# A helical minibinder against a 4Fe-4S ferredoxin

A tryptophan sits in a loop near the N-terminus of the target, a 4Fe-4S ferredoxin, and the starting design, a minibinder of 82 residues, gathers side chains from two helices around it. All structures and binding outcomes here come from computation, with nothing measured.

Target sequence: MGEAWLWSTWVKAGRLRNADVAIVAACLPFVNPKLYQEITRNKVVLLACPEREHSALYGKIASMIRSSRPRSITVVSIDGSPHCALLHASVNEAEYILDEGIPRRHSVVVDGEELREISPNAVRVARYLSIVEELIRKNPEALEELAKHSLEYRNSLARASKGDAPRA

Starting binder sequence: NHYDRFEAKFEFQILQSAVKEFMQMREEGADDYDLRELLYQMKDLLDYIDFDFMKEYLTDEQYFAFMKFVNVAREFMDEYGV

Here is the predicted structure of the unmutated complex.
């Protein structure tokens, strides 16, 4: 069955009404097809690539919630992907705009293998880099954890070490 | 390159999804405004697609199927004057 994409989905589509909807990062079926199938079982799936969506993605999601009244929304992104975090934020914003909630759950896939649920508050904090900076200052072990997941960060540490390396 | 293969597959999947959604919208009695909006999205997508890139990074079988969906999309656009 070909997967539906959020980009082309009609906000009034009948299949969305009273459905458990999963909005899932489009790369997940390629990254971990088994986990993808587990996450999406018994749900109406909408693949999403925020880069391809209109900049006001929250507006489409809000229109979809109001127009078709799904029963729930599950949002799944790839942890560490800058584009997929926008998907979580867009759902938070849509529910804020509507001033009404439907049940929703947010999850990320860690290292392409582990599904981990996050709260809407994690998504909110991530938008406020000043708060994130303070949290890192108070909890420097977070950077040790980051090093386990981020090649970019590990490479930045290696470059800093070379900058301090003995001179010839 | 590896990302180019994923990009080509995504372009095909997105077009396929749009064509299927259009058919479903007609089944459900969507008005002309909503139908035309999706056709404009498909037209923009087809204008964006680099067909040489698609031929290079899809298998021959995938490319043949992709072009069938392109033709169906264009037929829908012709039907609605898009």
């Amino acid at each position: 069955m070909g997967e539906a994409w959020l980009w082309s989905t009609w906000v009034k589509a009948g299949r969305l009404r009273n459905a458990d909807v999963a909005i899932v990062a489009a790369c997940l079926p390629f990254v971990n097809p088994k986990l993808y199938q587990e996450i999406t079982r018994n749900k109406v799936v909408l693949l999403a690539c925020p880069e391809r969506e209109h900049s006001a993605l929250y507006g489409k999601i809000a229109s979809m919630i109001r127009s078709s009244r799904p029963r729930s929304i599950t949002v799944v992104s790839i942890d560490g992907s800058p584009h997929c975090a926008l998907l979580h934020a867009s759902v938070n914003e849509a529910e804020y705009i509507l001033d009404e909630g439907i049940p929703r759950r947010h999850s990320v896939v860690v290292d392409g293998e582990e599904l981990r649920e996050i709260s809407p508050n994690a998504v909110r904090v991530a938008r406020y880099l000043s708060i994130v900076e303070e949290l890192i200052r108070k909890n420097p072990e977070a950077l040790e954890e980051l090093a386990k997941h981020s090649l970019e960060y590990r490479n930045s540490l290696a470059r800093a070490s070379k900058g301090d390396a003995p001179r010839a | 390159n590896h990302y180019d293969r994923f990009e080509a597959k995504f372009e095909f999947q997105i077009l396929q999804s749009a064509v299927k959604e259009f058919m479903q919208m007609r089944e459900e009695g969507a008005d002309d405004y909503d139908l035309r909006e999706l056709l404009y999205q498909m037209k923009d997508l087809l204008d964006y697609i680099d067909f040489d890139f698609m031929k290079e990074y899809l298998t021959d079988e995938q490319y043949f199927a992709f072009m069938k969906f392109v033709n169906v999309a264009r037929e829908f656009m012709d039907e609605y004057g898009v």

That tryptophan is target Trp10. The binder's first helix runs toward it past target Phe30, Trp5 and Trp7, while the second helix meets target Trp7, Ser8, Trp10 and Lys12. Each trial changes the parent sequence, meaning the best design so far, and is compared with it.

## Trial 1

Glu21Met, Ala30Ser and Gln41Met are expected to weaken binding greatly. In the parent, binder Glu21 forms a salt bridge with target Arg15 and hydrogen-bonds to the Trp10 backbone, while binder Gln41 bonds to the target Trp7 backbone. Methionine side chains can replace none of these polar links, and serine adds a hydroxyl beside target Trp10. The variant has no reliable pose, so any cause is inferred from the old contacts. The parent stays.

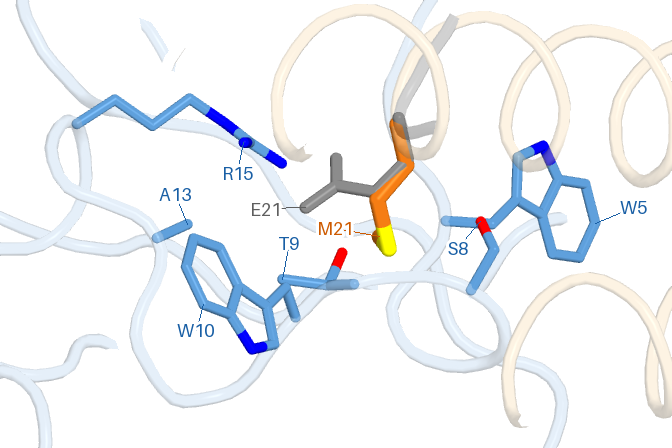
Glu21Met, overlaid on the parent's pose near target Trp10 and Arg15, with the old side chain gray, the new one orange and target residues blue. Here and below, any dashes link polar atoms that lie close in one sampled model; a bond that most other predictions lack is treated as absent in the text.

## Trial 2

According to the model, Phe10Lys, Ser17Leu and Ala30Met likely diminish binding severely. Binder Phe10 lies against a hydrophobic patch of target Trp5, Ala26, Cys27 and Phe30, where a charge is probably unwelcome. Leucine removes the Ser17 hydroxyl, and with it the means to bond to target Ser8 and the Trp5 backbone. No dependable complex emerges to separate these effects, and the changes are dropped.

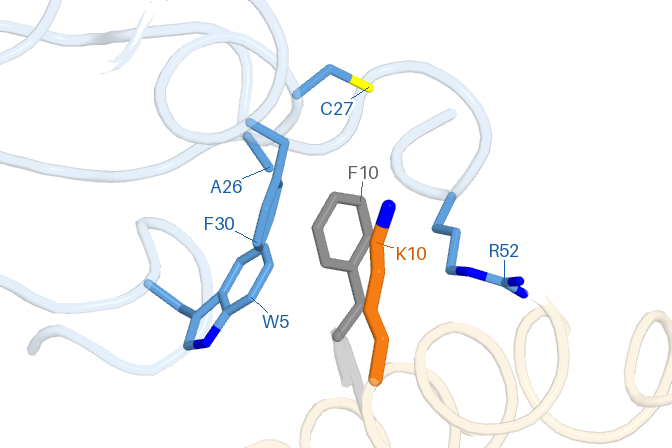
Phe10Lys beside target Trp5, Ala26, Cys27 and Phe30.

## Trial 3

For Phe10Trp, Gln13Glu and Glu28Val, the prediction is weakened binding relative to the parent sequence. The binder's new tryptophan keeps target Trp5, Ala26 and Cys27 but loses Phe30. Binder Glu13 only grazes target Trp5, and Val28 stays against target Trp10 without the former hydrogen bond to the Gly14 backbone. Any of these losses could contribute. The parent stays.

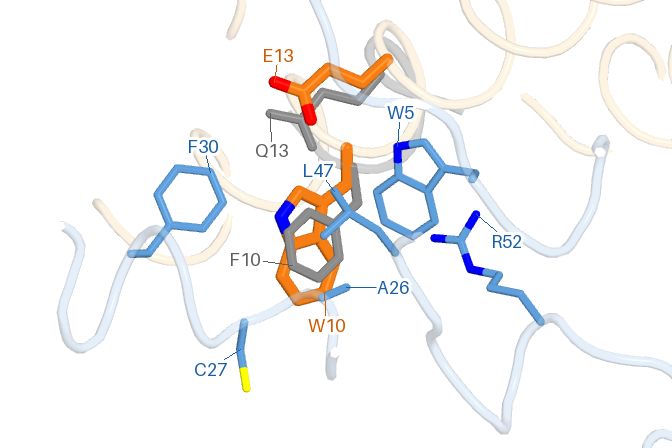
Phe10Trp and Gln13Glu with target Trp5, Ala26, Cys27 and Phe30.

## Trial 4

Following Gln13Ile, Ser17Gln and Leu45Phe, the target is predicted to be bound less well than by the parent sequence. Binder Ile13 and Phe45 preserve packing against target Trp5 and Trp7, respectively. Binder Gln17 reaches target Glu3 but lacks serine's hydrogen bonds to Trp5 and Ser8, suggesting that it is too long for this spot. Binder Lys9 and Glu21 also lose some packing. Nothing is carried forward.

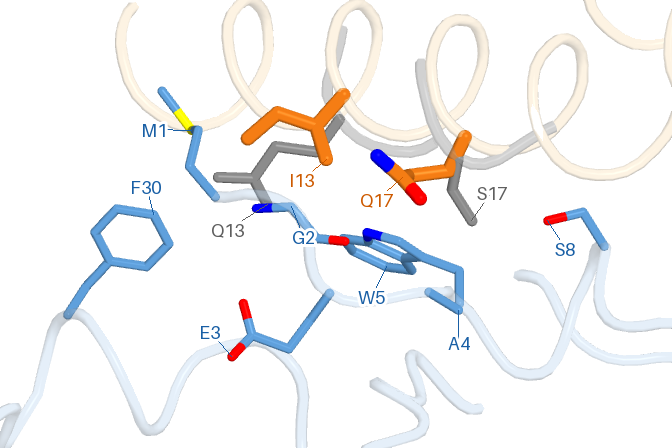
Ser17Gln and Gln13Ile near target Glu3, Ala4, Trp5 and Ser8.

## Trial 5

Glu11Ala, Ile14Val and Ala30Lys are expected to weaken binding sharply. Alanine removes the binder's salt bridge to target Arg52, valine offers less surface to target Trp5 and Trp7, and lysine puts a long, charged chain beside target Trp10. These remain possible causes only, since the variant cannot be placed with confidence. The parent stays.

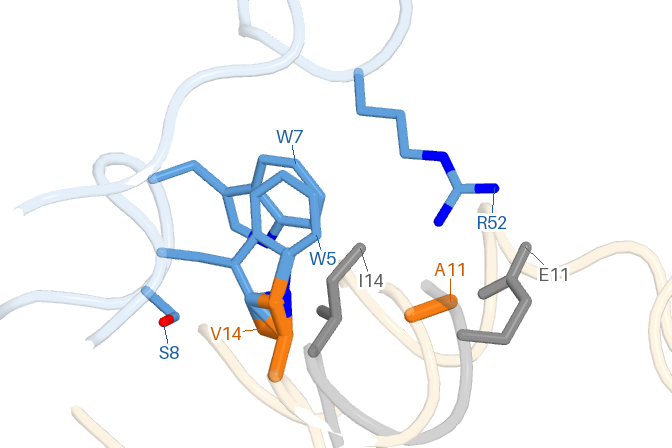
Ile14Val and Glu11Ala beside target Trp5, Trp7 and Arg52.

## Trial 6

From what the model says, Glu11Met, Ala18Gly and Lys20Val likely have little effect on binding. Binder Met11 gives up the salt bridge to target Arg52, but binder Glu7 takes it over, which may compensate. Gly18, like the alanine before it, hardly meets the target, and Val20 gains packing against target Met1. Binder Ser17 trades its hydrogen bond to target Trp5 for a backbone bond to Ser8. With no clear gain, the parent stays.

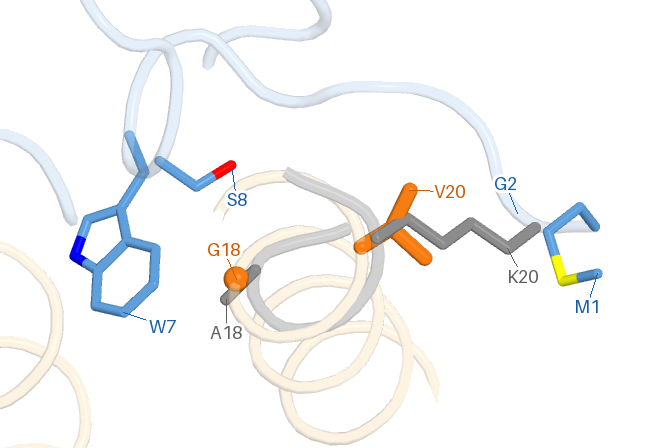
Ala18Gly and Lys20Val with target Met1, Gly2, Trp7 and Ser8.

## Trial 7

For Ile14Gln, Glu21Ser and Gln41Glu, the computed call is weaker binding than the parent's. New hydrogen bonds join binder Gln14 to target Trp7, binder Ser21 to target Ser8, and binder Glu41 to target His54. However, the salt bridges to target Arg15 and Lys12 disappear, as do the bonds to the Trp7 and Trp10 backbones. The new links apparently do not repay that looser hold on the loop, and the changes are dropped.

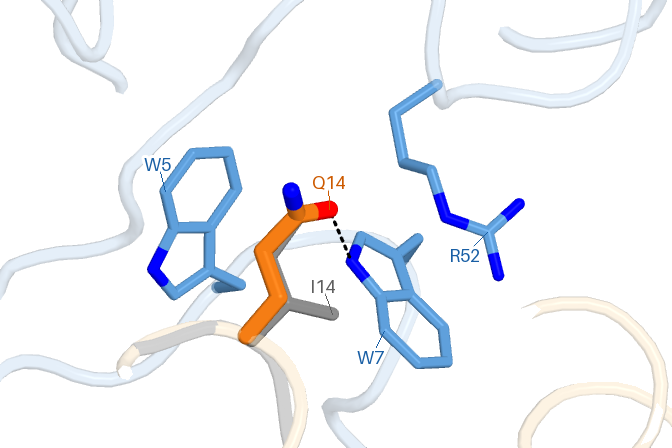
Ile14Gln among target Trp5, Trp7 and Arg52.

## Trial 8

After Phe6Lys, Ser17Asp and Ala30Lys, the target is predicted to be bound far worse than by the parent sequence. Charges replace neutral side chains that rest against target Phe30, Trp5 and Trp10, respectively. Stripping water from charged groups is costly, which may explain the result, although there is no trustworthy pose to check. The parent stays.

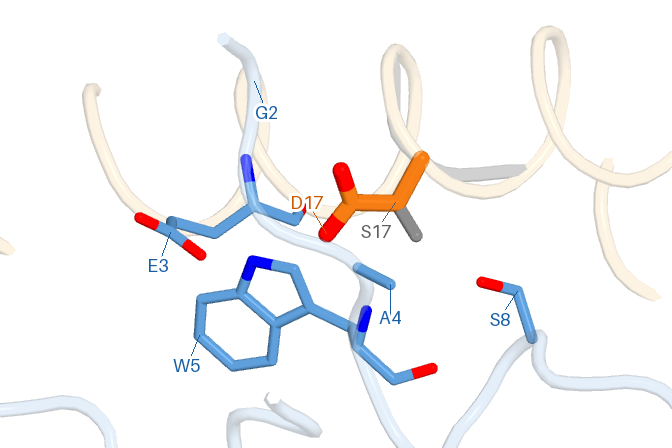
Ser17Asp, overlaid on the parent's pose, near target Ala4, Trp5 and Ser8.

## Trial 9

Phe6Thr, Lys9Phe and Glu21Gln are expected to weaken binding. Binder Thr6 loses steady contact with target Phe30, while Phe9 packs there as lysine did. Binder Gln21 retains the packing and backbone hydrogen bond at target Trp10 but, being neutral, has no salt bridge to Arg15. Either the missing charge or the lost packing could be responsible. The parent stays.

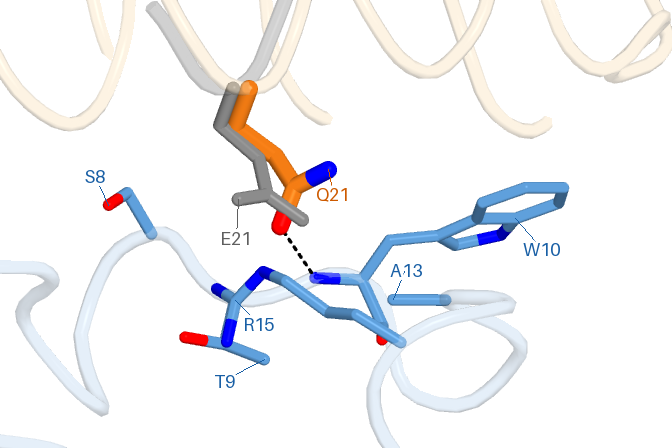
Glu21Gln beside target Thr9, Trp10 and Arg15.

## Trial 10

By the model's account, Phe6Met, Phe10Met and Leu45Phe likely enhance binding. The partners are the same as before: binder Met6 meets target Phe30, Met10 covers target Trp5, Ala26, Cys27 and Phe30, and Phe45 meets target Trp7. The contacts alone therefore do not explain the gain. Flexible methionines may follow the surface more closely, or the new ring may suit Trp7, though Leu45Phe also appears in the unsuccessful trial 4. All three changes enter the parent sequence.

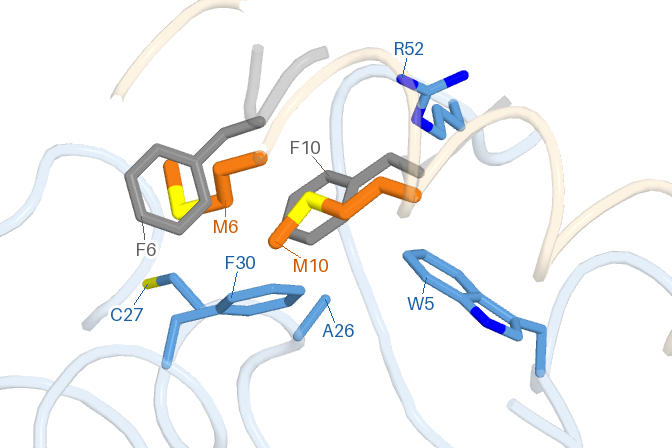
Phe10Met and Phe6Met with target Trp5, Ala26, Cys27 and Phe30.

## Trial 11

For Ile14Met, Gln16Arg and Gln41Lys, the prediction is improved binding relative to the parent sequence. Binder Met14 keeps isoleucine's packing against target Trp5, Trp7 and Arg52. Binder Arg16 hydrogen-bonds to the backbone of target Met1, which glutamine scarcely reaches. Binder Lys41 preserves the packing and backbone bond at target Trp7, despite the like charge of target Lys60 nearby.

Elsewhere, binder Gln13 gains a hydrogen bond to target Trp5, and binder Ala18 settles against target Trp7. The added contacts plausibly account for the gain, though no single change is isolated. This variant becomes the parent sequence.

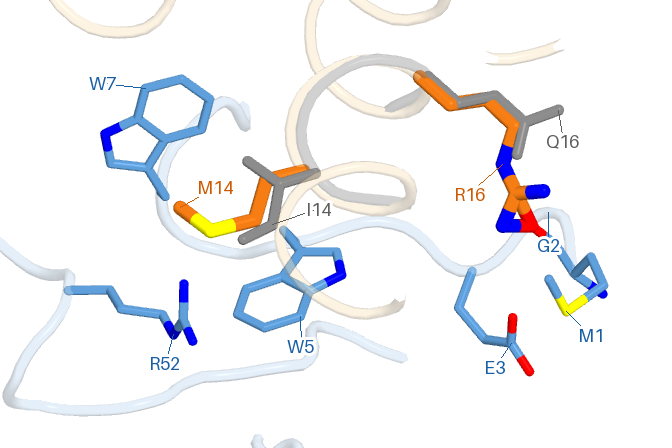
Ile14Met and Gln16Arg with target Met1, Trp5, Trp7 and Arg52.

## Trial 12

Following Glu11Val, Leu38Val and Lys41Arg, the target is expected to be held less well than by the parent sequence. Binder Val11 loses the salt bridge to target Arg52, this time with no substitute, and Val38 falls short of target Ser8. Binder Arg41 remains near the positive target Lys60 but no longer bonds to the Trp7 backbone, so it seems to keep lysine's cost with less benefit. The parent stays.

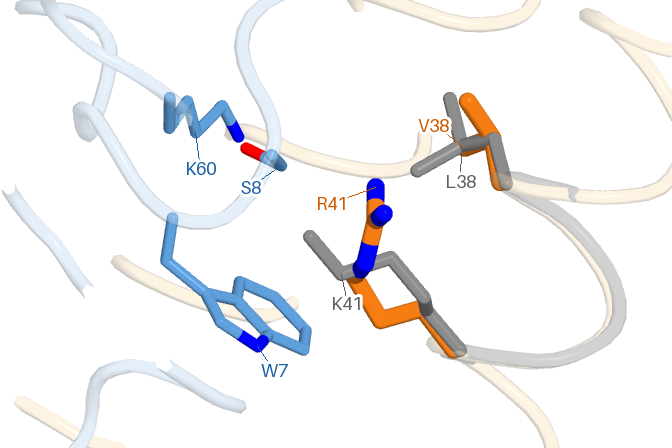
Lys41Arg and Leu38Val near target Trp7, Ser8 and Lys60.

## Trial 13

Phe12His, Glu21Arg and Leu38Lys are expected to weaken binding greatly. Binder Phe12 has no lasting contact with the target, so suspicion falls mainly on the other changes. Arg21 would face target Arg15 with a like charge, and Lys38 would replace hydrophobic packing at target Ser8 with more positive charge. Repulsion is plausible, but no reliable pose shows it. The changes are dropped.

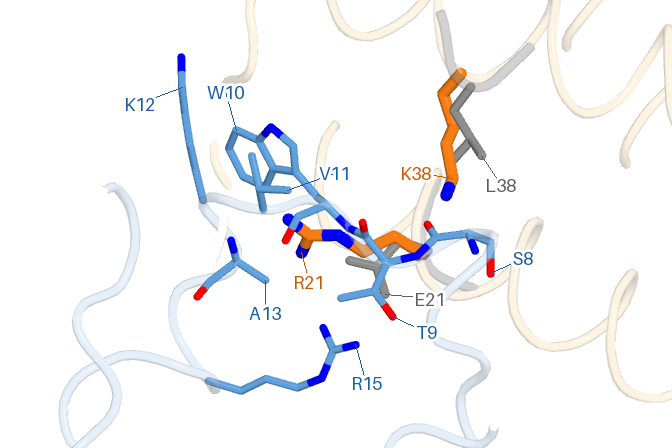
Glu21Arg and Leu38Lys, overlaid on the parent's pose, near target Ser8, Trp10, Lys12 and Arg15.

## Trial 14

According to the model, Lys9Glu, Met25Val and Asp34Gln likely diminish binding. Binder Glu9 still meets target Phe30, and Val25 still meets target Trp10. Binder Gln34 keeps the hydrogen bond to that tryptophan but forfeits the salt bridge to target Lys12. Binder Glu21 and Glu28 also stop packing against the tryptophan, suggesting that the enclosure around it loosens. The parent stays.

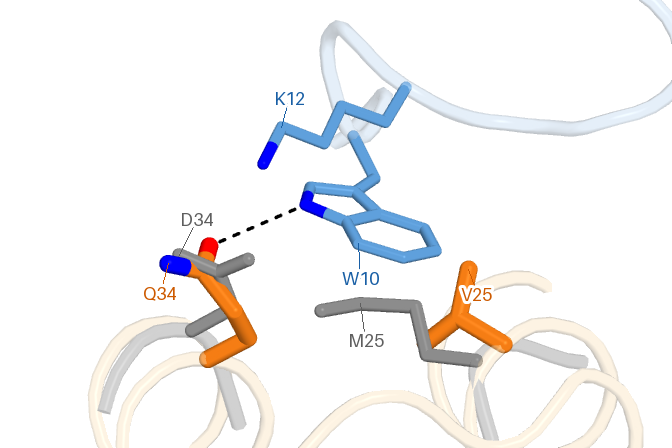
Asp34Gln and Met25Val beside target Trp10 and Lys12.

## Trial 15

For Gln13Glu, Glu21Ala and Glu28Asp, the computed call is much weaker binding than the parent's. Binder Glu13 loses the hydrogen bond and most of the packing at target Trp5. Ala21 abandons target Thr9, Trp10 and Arg15, while Asp28 only brushes target Trp10 and no longer bonds to Gly14. Aspartate keeps glutamate's charge, so those last contacts probably depend on reach. Nothing is carried forward.

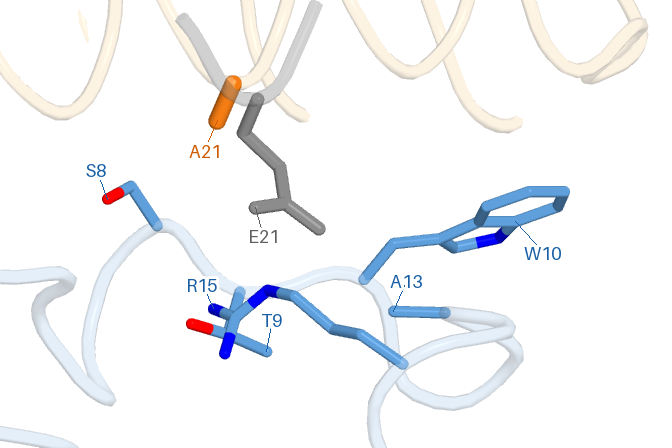
Glu21Ala near target Ser8, Thr9, Trp10 and Arg15.

## Trial 16

After Lys20Glu, Glu21Pro and Gln62Phe, the target is predicted to be bound far less well than by the parent sequence. Binder Glu20 gains packing at target Met1 and a bond to the Gly2 backbone, while binder position 62 makes no steady contact either way. Pro21 loses glutamate's hold on target Thr9, Trp10 and Arg15 and, lacking a backbone amide hydrogen, may also distort the first helix. Binder Gln13 and Ser17 lose their hydrogen bonds to target Trp5, consistent with a wider shift. The parent stays.

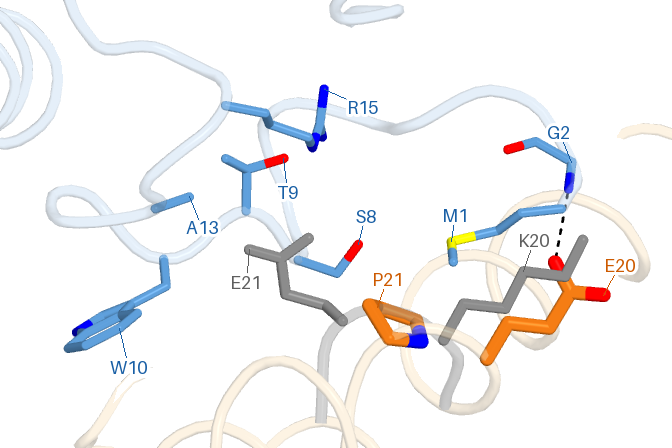
Glu21Pro and Lys20Glu with target Met1, Gly2, Trp10 and Arg15.

## Trial 17

Met10Val, Arg16Trp and Glu21Ser are expected to weaken binding severely. Binder Val10 touches target Trp5 and Phe30 but appears too short for Ala26 and Cys27. Binder Trp16 lies against target Met1 and Gly2 without arginine's hydrogen bond. Ser21 again bonds to the target Ser8 backbone instead of engaging Trp10 and Arg15, and binder Gln13 lets go of target Trp5. The changes are dropped.

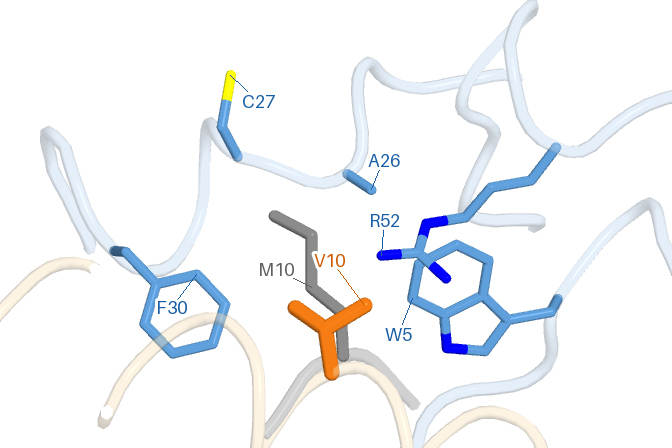
Met10Val beside target Trp5, Ala26, Cys27 and Phe30.

## The best design

The design from trial 11 is the best overall, with a confidently modelled interface and better predicted binding than the start. It carries Phe6Met, Phe10Met, Ile14Met, Gln16Arg, Gln41Lys and Leu45Phe.

Final binder sequence: NHYDRMEAKMEFQMLRSAVKEFMQMREEGADDYDLRELLYKMKDFLDYIDFDFMKEYLTDEQYFAFMKFVNVAREFMDEYGV

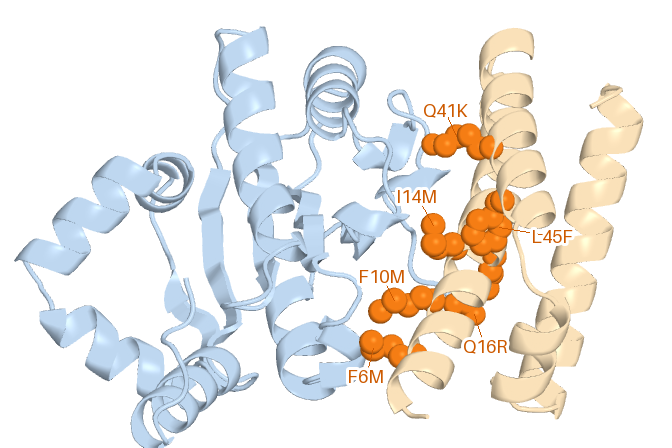
The whole final complex, with the target pale blue, the binder pale orange and side chains that differ from the start as orange spheres.

## What this target wants from a binder

Because the changes come in groups, preferences at single positions are inferences. Over target Trp5, Trp7 and Phe30, the predictions favor hydrophobic side chains with enough reach: methionine at binder positions 6, 10 and 14, and phenylalanine at 45. Alongside these, they favor hydrogen bonds to the target's N-terminal stretch from binder Gln13, Arg16, the small Ser17 and Lys41.

Around target Trp10, they favor binder Met25, Glu28 and a small Ala30. They also favor acids facing the target's basic residues: binder Glu21 for Arg15, Asp34 for Lys12, and Glu11 or Glu7 for Arg52. Glu21 has the most support, since every variant replacing it is predicted to bind worse.

The predictions argue against lysine, valine or tryptophan at binder position 10, larger side chains at 17 or 30, and proline or a positive charge at 21, where glutamate both matches the target's charge and reaches its loop backbone.